Designing a minibinder against Immunity protein 51

A tyrosine on a loop of Immunity protein 51, from Chryseolinea, lies beside a sheet bearing aromatic and charged side chains. An 85-residue helical minibinder was modelled against this surface.

Target sequence: MSLLSSTRYKFSFRPAYGSDKMLIEFITGAEREEFLPDFLDALKSFNPKLESTLDLWMNDEIQVNVNSDLGNFSLSKDIWGFAFAWADENQQCVKKISDLLAHDHRFEAVDHLDKV

Starting binder: SRRRRRRLLEIAREYFEKVENPELSKVYKQTIDIVERIETGSIDLDPEEIRKIIFILRRALKDMLKSSDTTPEQKALAMILLQLL

Here is the predicted structure of the unmutated complex.
Amino acid sequence: MSLLSSTRYKFSFRPAYGSDKMLIEFITGAEREEFLPDFLDALKSFNPKLESTLDLWMNDEIQVNVNSDLGNFSLSKDIWGFAFAWADENQQCVKKISDLLAHDHRFEAVDHLDKV
Amino acid sequence: SRRRRRRLLEIAREYFEKVENPELSKVYKQTIDIVERIETGSIDLDPEEIRKIIFILRRALKDMLKSSDTTPEQKALAMILLQLL
């Protein structure tokens, strides 16, 4: 842990609703302009590359699709501050992303899942 | 407009009748119920509690759109309900 540690983003690694597939939910901080650069920087040892960006205009949301040494995954963020990372076809990728984020000083893993 | 919202709510109820997944059904039912109560003025919760409920429901609906386990029909329902919230 660095002496200048500061947490900007909180996330949870949890099952998606109605599924046993895991995803990462970013609970705080994803609205910051630095979020996407910081997220990709946390994964830099696995060479993430933005493959495409999708404008999900009906949901006021942007989805970026990322290629990496961990596999392909997607990240979305919207105007309400919701952000998610997932890879339905590569659950090990999501797990490894979660582990990397948990060891990055900018990110904090929390167990914050409210059931509806 | 109110007419568009009522039509969307009508469609949402029709899709909801076909939902068999209990976790999804719970989210959809709660969303339909809160939308109806807002539109009819039948709210007995304070505005802060309503905002928290809507935030949780919107989060759950957005979540469902990220999974291939959610059928196209279930995703369509989630998108309709997001429009109503």

Every structure and effect below was computed, by comparing predicted interfaces, and none was measured. A script made substitutions in the binder, and each design was judged against the current lead, initially the starting sequence.

1. V27W, D63V and S67H had a strongly negative predicted effect, leaving no reliable pose. Binder Val27 had rested against target Tyr17 and Val116, while binder Asp63 had paired with target Arg14 and hydrogen-bonded to the backbone of Tyr17. Valine can make neither polar bond, although crowding by the larger replacements may also have contributed.

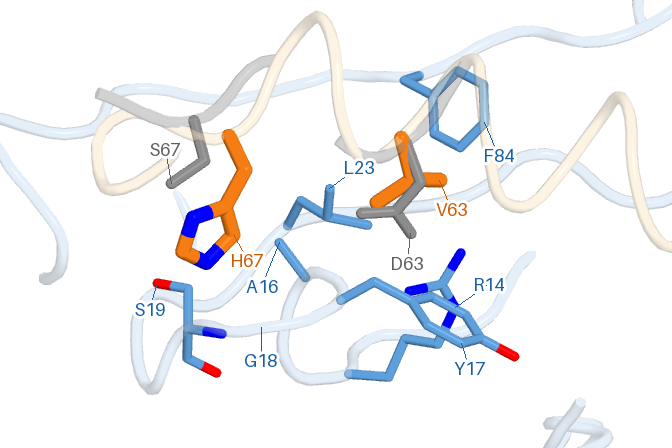
D63V and S67H overlaid on the earlier pose near target Arg14, Tyr17 and Ser19, with old side chains gray, new ones orange and target residues blue. Dashes in these pictures mark polar contacts in a single prediction; the discussion ignores those that don't recur across predictions.

2. K66Q with S67T was computed to be highly unfavorable, and the complex could not be placed with confidence. Binder Lys66 had formed a salt bridge with target Glu61 and lain across Phe84 and Trp86. Losing its charge was a plausible cause, but the threonine was not tested separately.

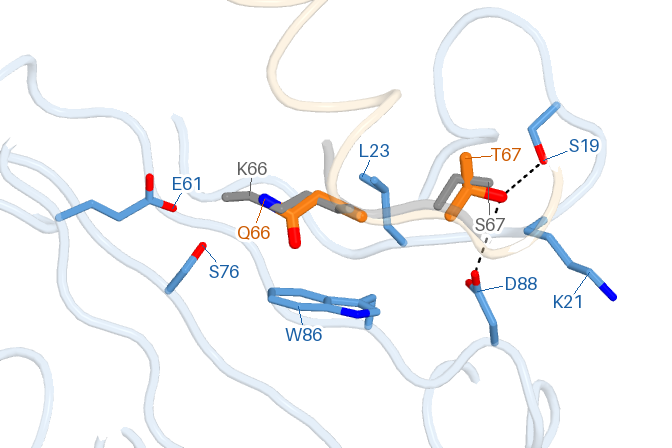
K66Q and S67T near target Lys21, Glu61 and Trp86.

3. With S67I and M79Q, the modelled interaction became stronger. Binder Ser67 had only grazed the target, whereas isoleucine settled against its Ala16, Lys21 and Leu23, probably burying more nonpolar surface. Binder Gln79 gained contact with target Met58 and a hydrogen bond to Asn59. Either could have helped, and the pair became part of the current lead.

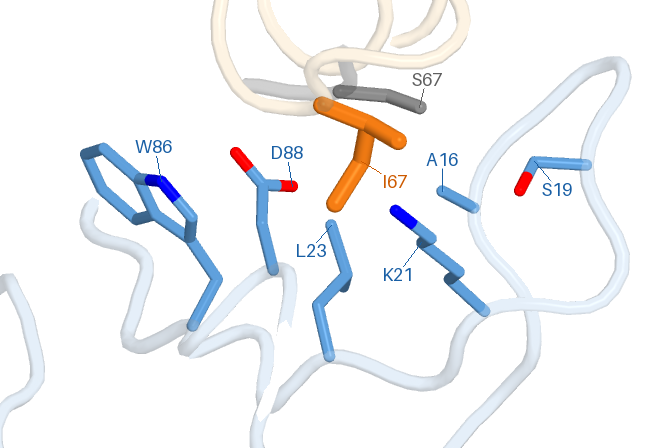
S67I beside target Ala16, Lys21 and Leu23.

4. Q30T, A60L and D63W were predicted to weaken binding greatly, and no dependable pose emerged. Binder Ala60 and Asp63 had both sat against target Tyr17. Larger side chains may not have fitted there, and tryptophan also removed the charge that complemented target Arg14.

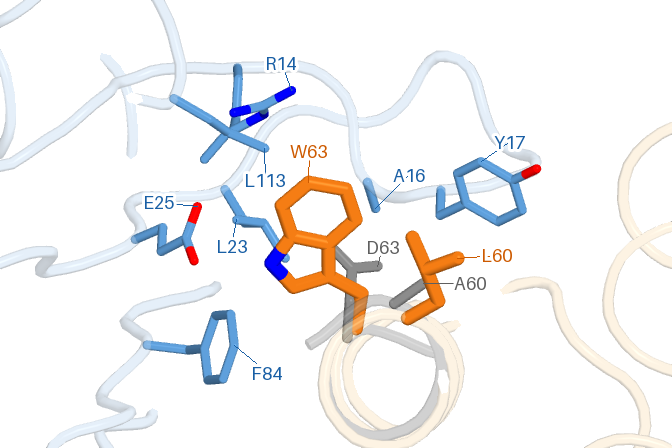
D63W and A60L near target Arg14, Ala16 and Tyr17.

5. The predicted effect of I38E was strongly positive, and it was carried forward. Neither residue made lasting contact with the target, so direct contacts did not explain the gain. Elsewhere, binder Glu23 exchanged its hydrogen bond to the backbone of target Gly18 for bonds to Tyr17, suggesting a small repositioning of the second helix.

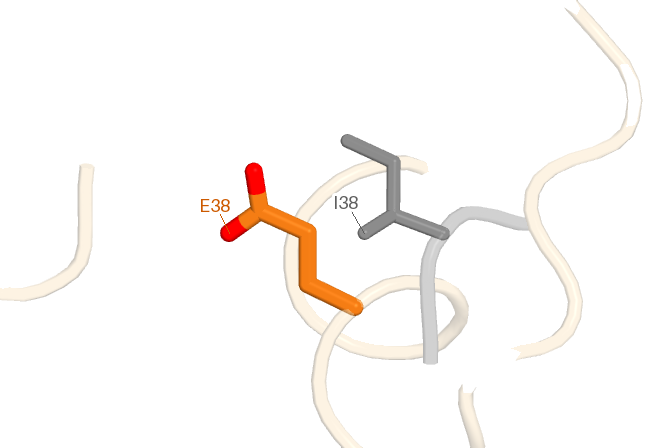
I38E, with no target residue close enough to be drawn.

6. I56A with D63N was computed to be unfavorable. Alanine gave up most of the contact between binder position 56 and target Val116. Binder Asn63 kept the hydrogen bond to the backbone of target Tyr17 and added one to Glu25, but a neutral amide could not preserve the salt bridge with Arg14. Either loss might have accounted for the result.

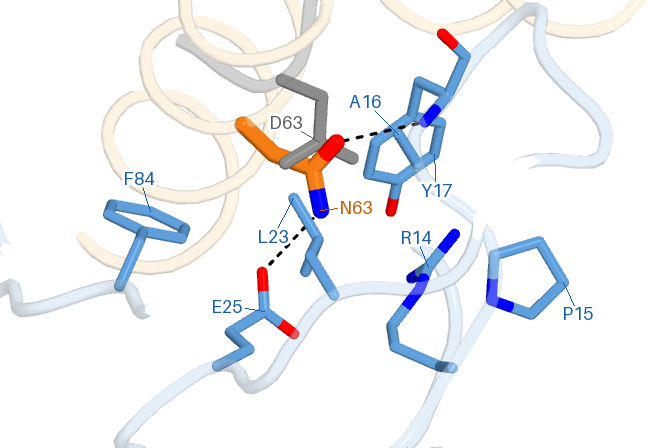
D63N among target Arg14, Tyr17 and Glu25.

7. The modelled interaction grew weaker with K26L and D69T. Binder Leu26 could not replace the lysine's hydrogen bond to the backbone of target Val116. Binder Thr69 lost the aspartate's contacts with target Ser19 and Lys21, and relieving possible repulsion from target Asp20 apparently did not compensate.

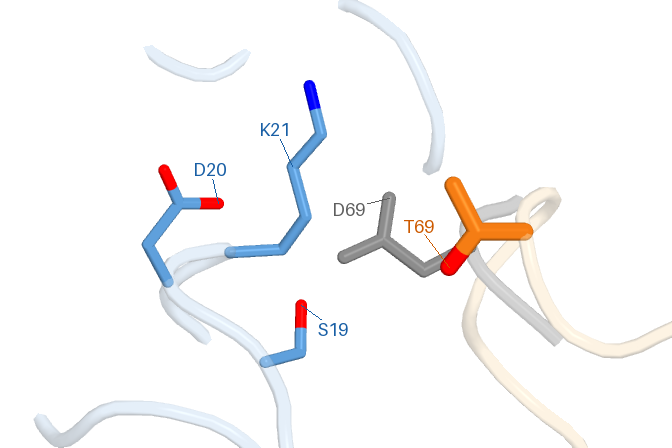
D69T near target Ser19, Asp20 and Lys21.

8. R59A and K66I had a large negative predicted effect and gave no trustworthy pose. Binder Arg59 had paired with target Glu25 and lain on Phe82, while binder Lys66 had paired with target Glu61. Both replacements removed a positive charge facing an acidic partner, which may explain the decline.

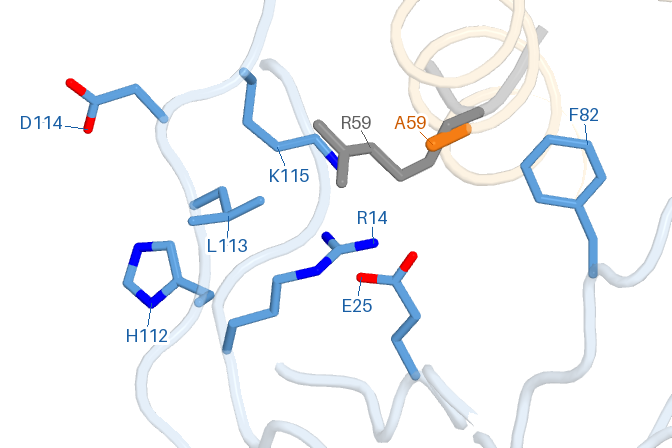
R59A near target Glu25, Phe82 and Asp114.

9. R6E, Q30A and T40S were computed to be roughly neutral and were not retained. Binder positions 6 and 40 had no persistent target contacts, and binder Gln30 by now only brushed target Val116. Binder Lys26 lost its hydrogen bond to that valine's backbone without an evident net cost.

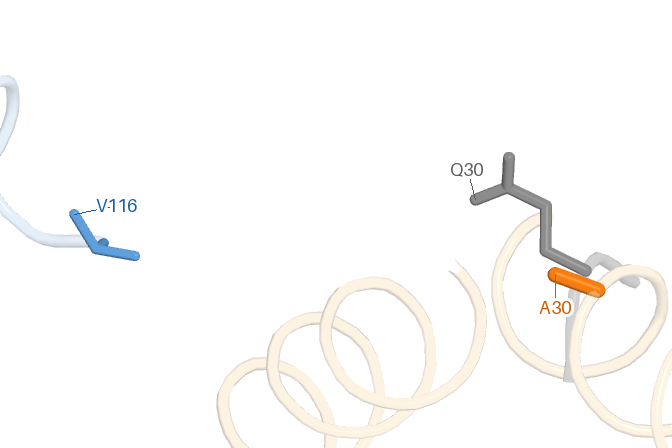
Q30A near target Val116.

10. E23Y, L24Y and K66E were predicted to weaken binding sharply, leaving the pose uncertain. Binder Glu23 had hydrogen-bonded to target Tyr17, which binder Leu24 had lightly touched, and the new rings may have crowded that loop. The charge at binder position 66, opposite target Glu61, was reversed as well.

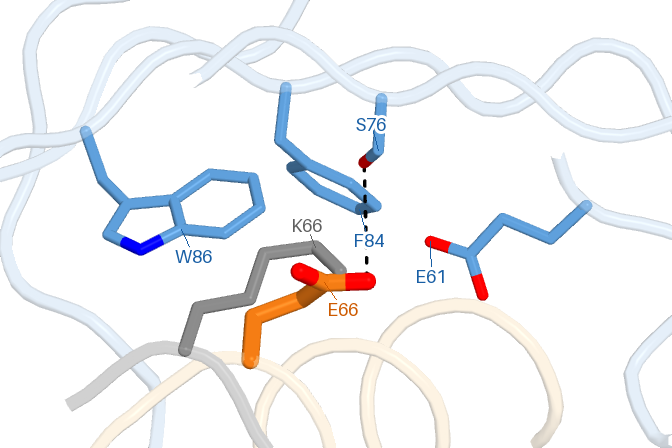
K66E near target Glu61, Phe84 and Trp86.

11. Y28F, Q30A and F55R were computed to be favorable, and this design became the current lead. Binder Arg55 preserved the phenylalanine's contact with target Phe82 and added a hydrogen bond to the backbone of Trp80. Binder Phe28 and Ala30 made no lasting target contact, so arginine was the likeliest contributor, though it was not isolated. The gain came despite binder Lys66 losing its salt bridge with target Glu61.

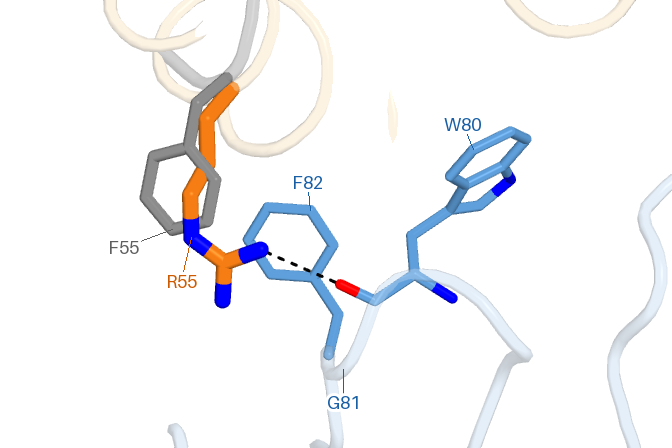
F55R beside target Trp80, Gly81 and Phe82.

12. For E23W, R55H and R58Q, the predicted effect was negative. Binder Trp23 stayed against target Tyr17 but lost the side-chain hydrogen bond. Binder His55 and Gln58 both remained on target Phe82, yet lost the arginines' contacts with Trp80, perhaps because the shorter side chains could not reach it.

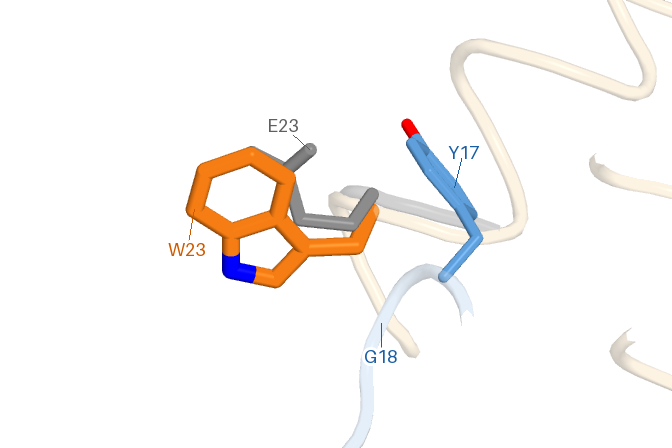
E23W beside target Tyr17 and Gly18.

13. K66E alone was predicted to weaken binding. The glutamate still lay on target Phe84 and Trp86 but brought a negative charge close to Glu61. Since the lysine had no salt bridge in the current lead, new repulsion was a likelier explanation than a broken ion pair.

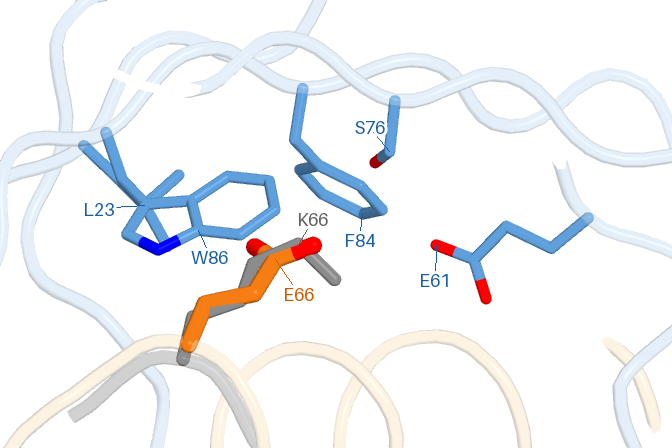
K66E among target Glu61, Ser76, Phe84 and Trp86.

14. A60E made the modelled interaction weaker. Like alanine, the glutamate touched target Tyr17, but it found no charged or hydrogen-bonding partner. Shielding a carboxylate from water without such compensation is costly, so this position probably suited a small nonpolar residue better.

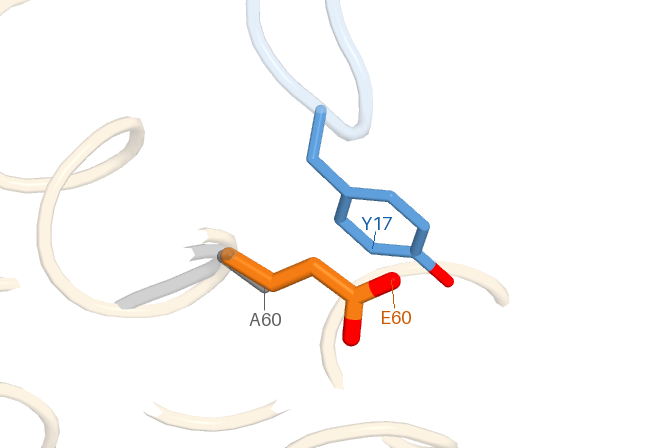
A60E against target Tyr17.

15. V27L, R58K and I67V together were computed to be very unfavorable. Binder Lys58, lacking arginine's flat guanidinium group, scarcely reached target Trp80 and Phe82. Binder Leu27 and Val67 kept their predecessors' partners, but binder Ala60 lost contact with target Tyr17 and binder Glu23 lost a hydrogen bond to it. Even conservative substitutions appeared to disturb the fit when combined.

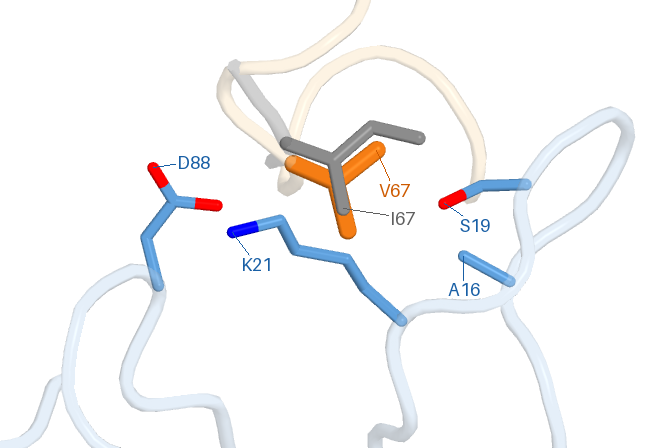
I67V near target Ala16 and Lys21.

16. R59N and K62H weakened the modelled interaction. Binder Arg59 had formed salt bridges with target Glu25 and Asp114, and binder Lys62 with target Glu61 and Asp78. The asparagine hydrogen-bonded to target Arg14 and Glu25, and the histidine to Asp78. Both kept aromatic contacts, suggesting that hydrogen bonds were inadequate replacements for charge pairs here.

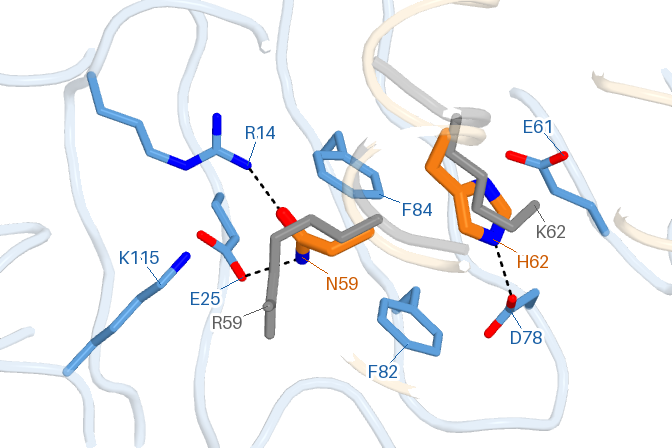
R59N and K62H near target Glu25, Glu61, Asp78 and Phe82.

17. The predicted effect of R55E, I67V and S68E was strongly negative. Binder Glu55 lost the hydrogen bond to the backbone of target Trp80. Binder Ser68 had hydrogen-bonded to target Lys21 and Asp88, whereas glutamate, though bonded to the backbone of Glu89, placed its charge beside the acidic Asp88 and Glu89. Binder Val67 again kept isoleucine's partners, and the individual contributions remained unresolved.

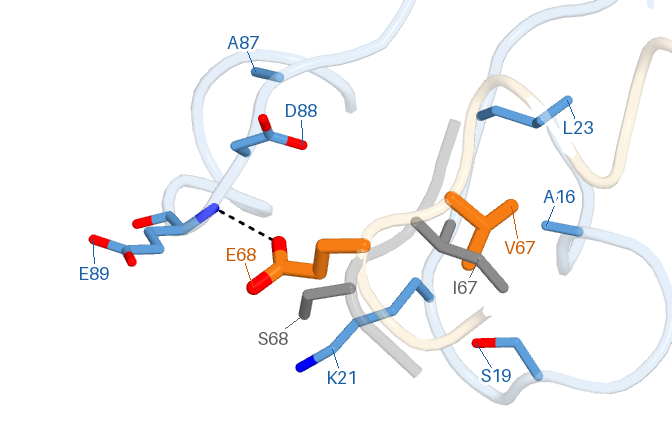
S68E and I67V near target Lys21, Asp88 and Glu89.

18. I67N alone was predicted to weaken binding greatly. Asparagine kept contact with target Ala16 and hydrogen-bonded to Ser19, but no longer lay against Lys21. Elsewhere, binder Lys62 lost contact with target Phe82 and Phe84. Isoleucine's nonpolar bulk may therefore have helped to seat the neighboring helix in a way the new hydrogen bond could not.

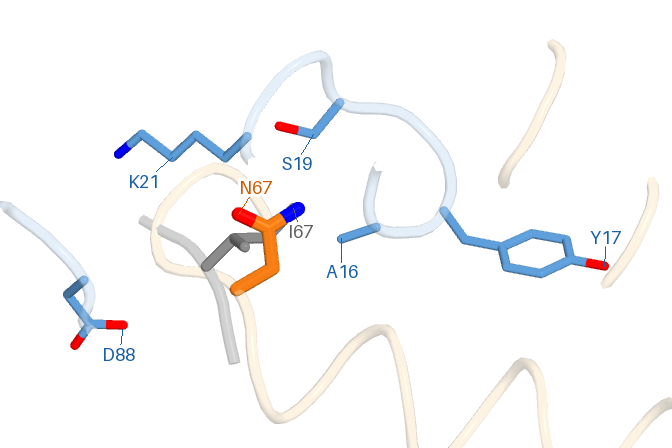
I67N near target Ala16, Ser19 and Lys21.

Design 11 was the best overall. It carried Y28F, Q30A, I38E, F55R, S67I and M79Q, had a confidently modelled interface, and was predicted to bind much more strongly than the starting binder.

Final binder: SRRRRRRLLEIAREYFEKVENPELSKVFKATIDIVEREETGSIDLDPEEIRKIIRILRRALKDMLKISDTTPEQKALAQILLQLL

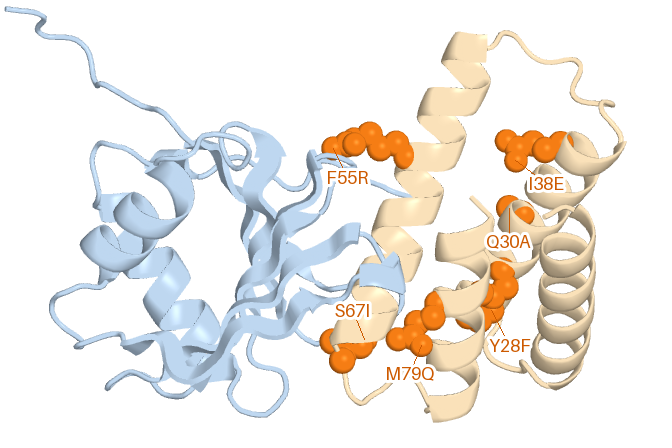
The whole final complex, with the target pale blue, the binder pale orange and side chains that differ from the start as orange spheres.

The predictions favored a close fit around target Tyr17, made by binder Glu23, Leu24, Val27, Ala60, Asp63 and Met64, with Asp63 also pairing with target Arg14. Across the sheet, they favored long, positively charged side chains that could lie on aromatic rings or reach acidic partners: binder Arg55 and Arg58 at target Trp80 and Phe82, binder Arg59 at target Glu25 and Asp114, binder Lys62 at target Glu61 and Asp78, and binder Lys66 over target Phe84 and Trp86. At the edges, they favored isoleucine at binder position 67, small polar residues at 68 and 69, and binder Lys26 and Ile56 against target Val116. Binder Glu38 was also preferred, despite making no steady contact.

The clearest substitutions to avoid, each tested alone, were glutamate at binder position 60 or 66 and asparagine at 67. Combined substitutions also argued, less directly, against added bulk around target Tyr17, an acid facing target Asp88 and Glu89, and removing the charges that complement the target's sheet.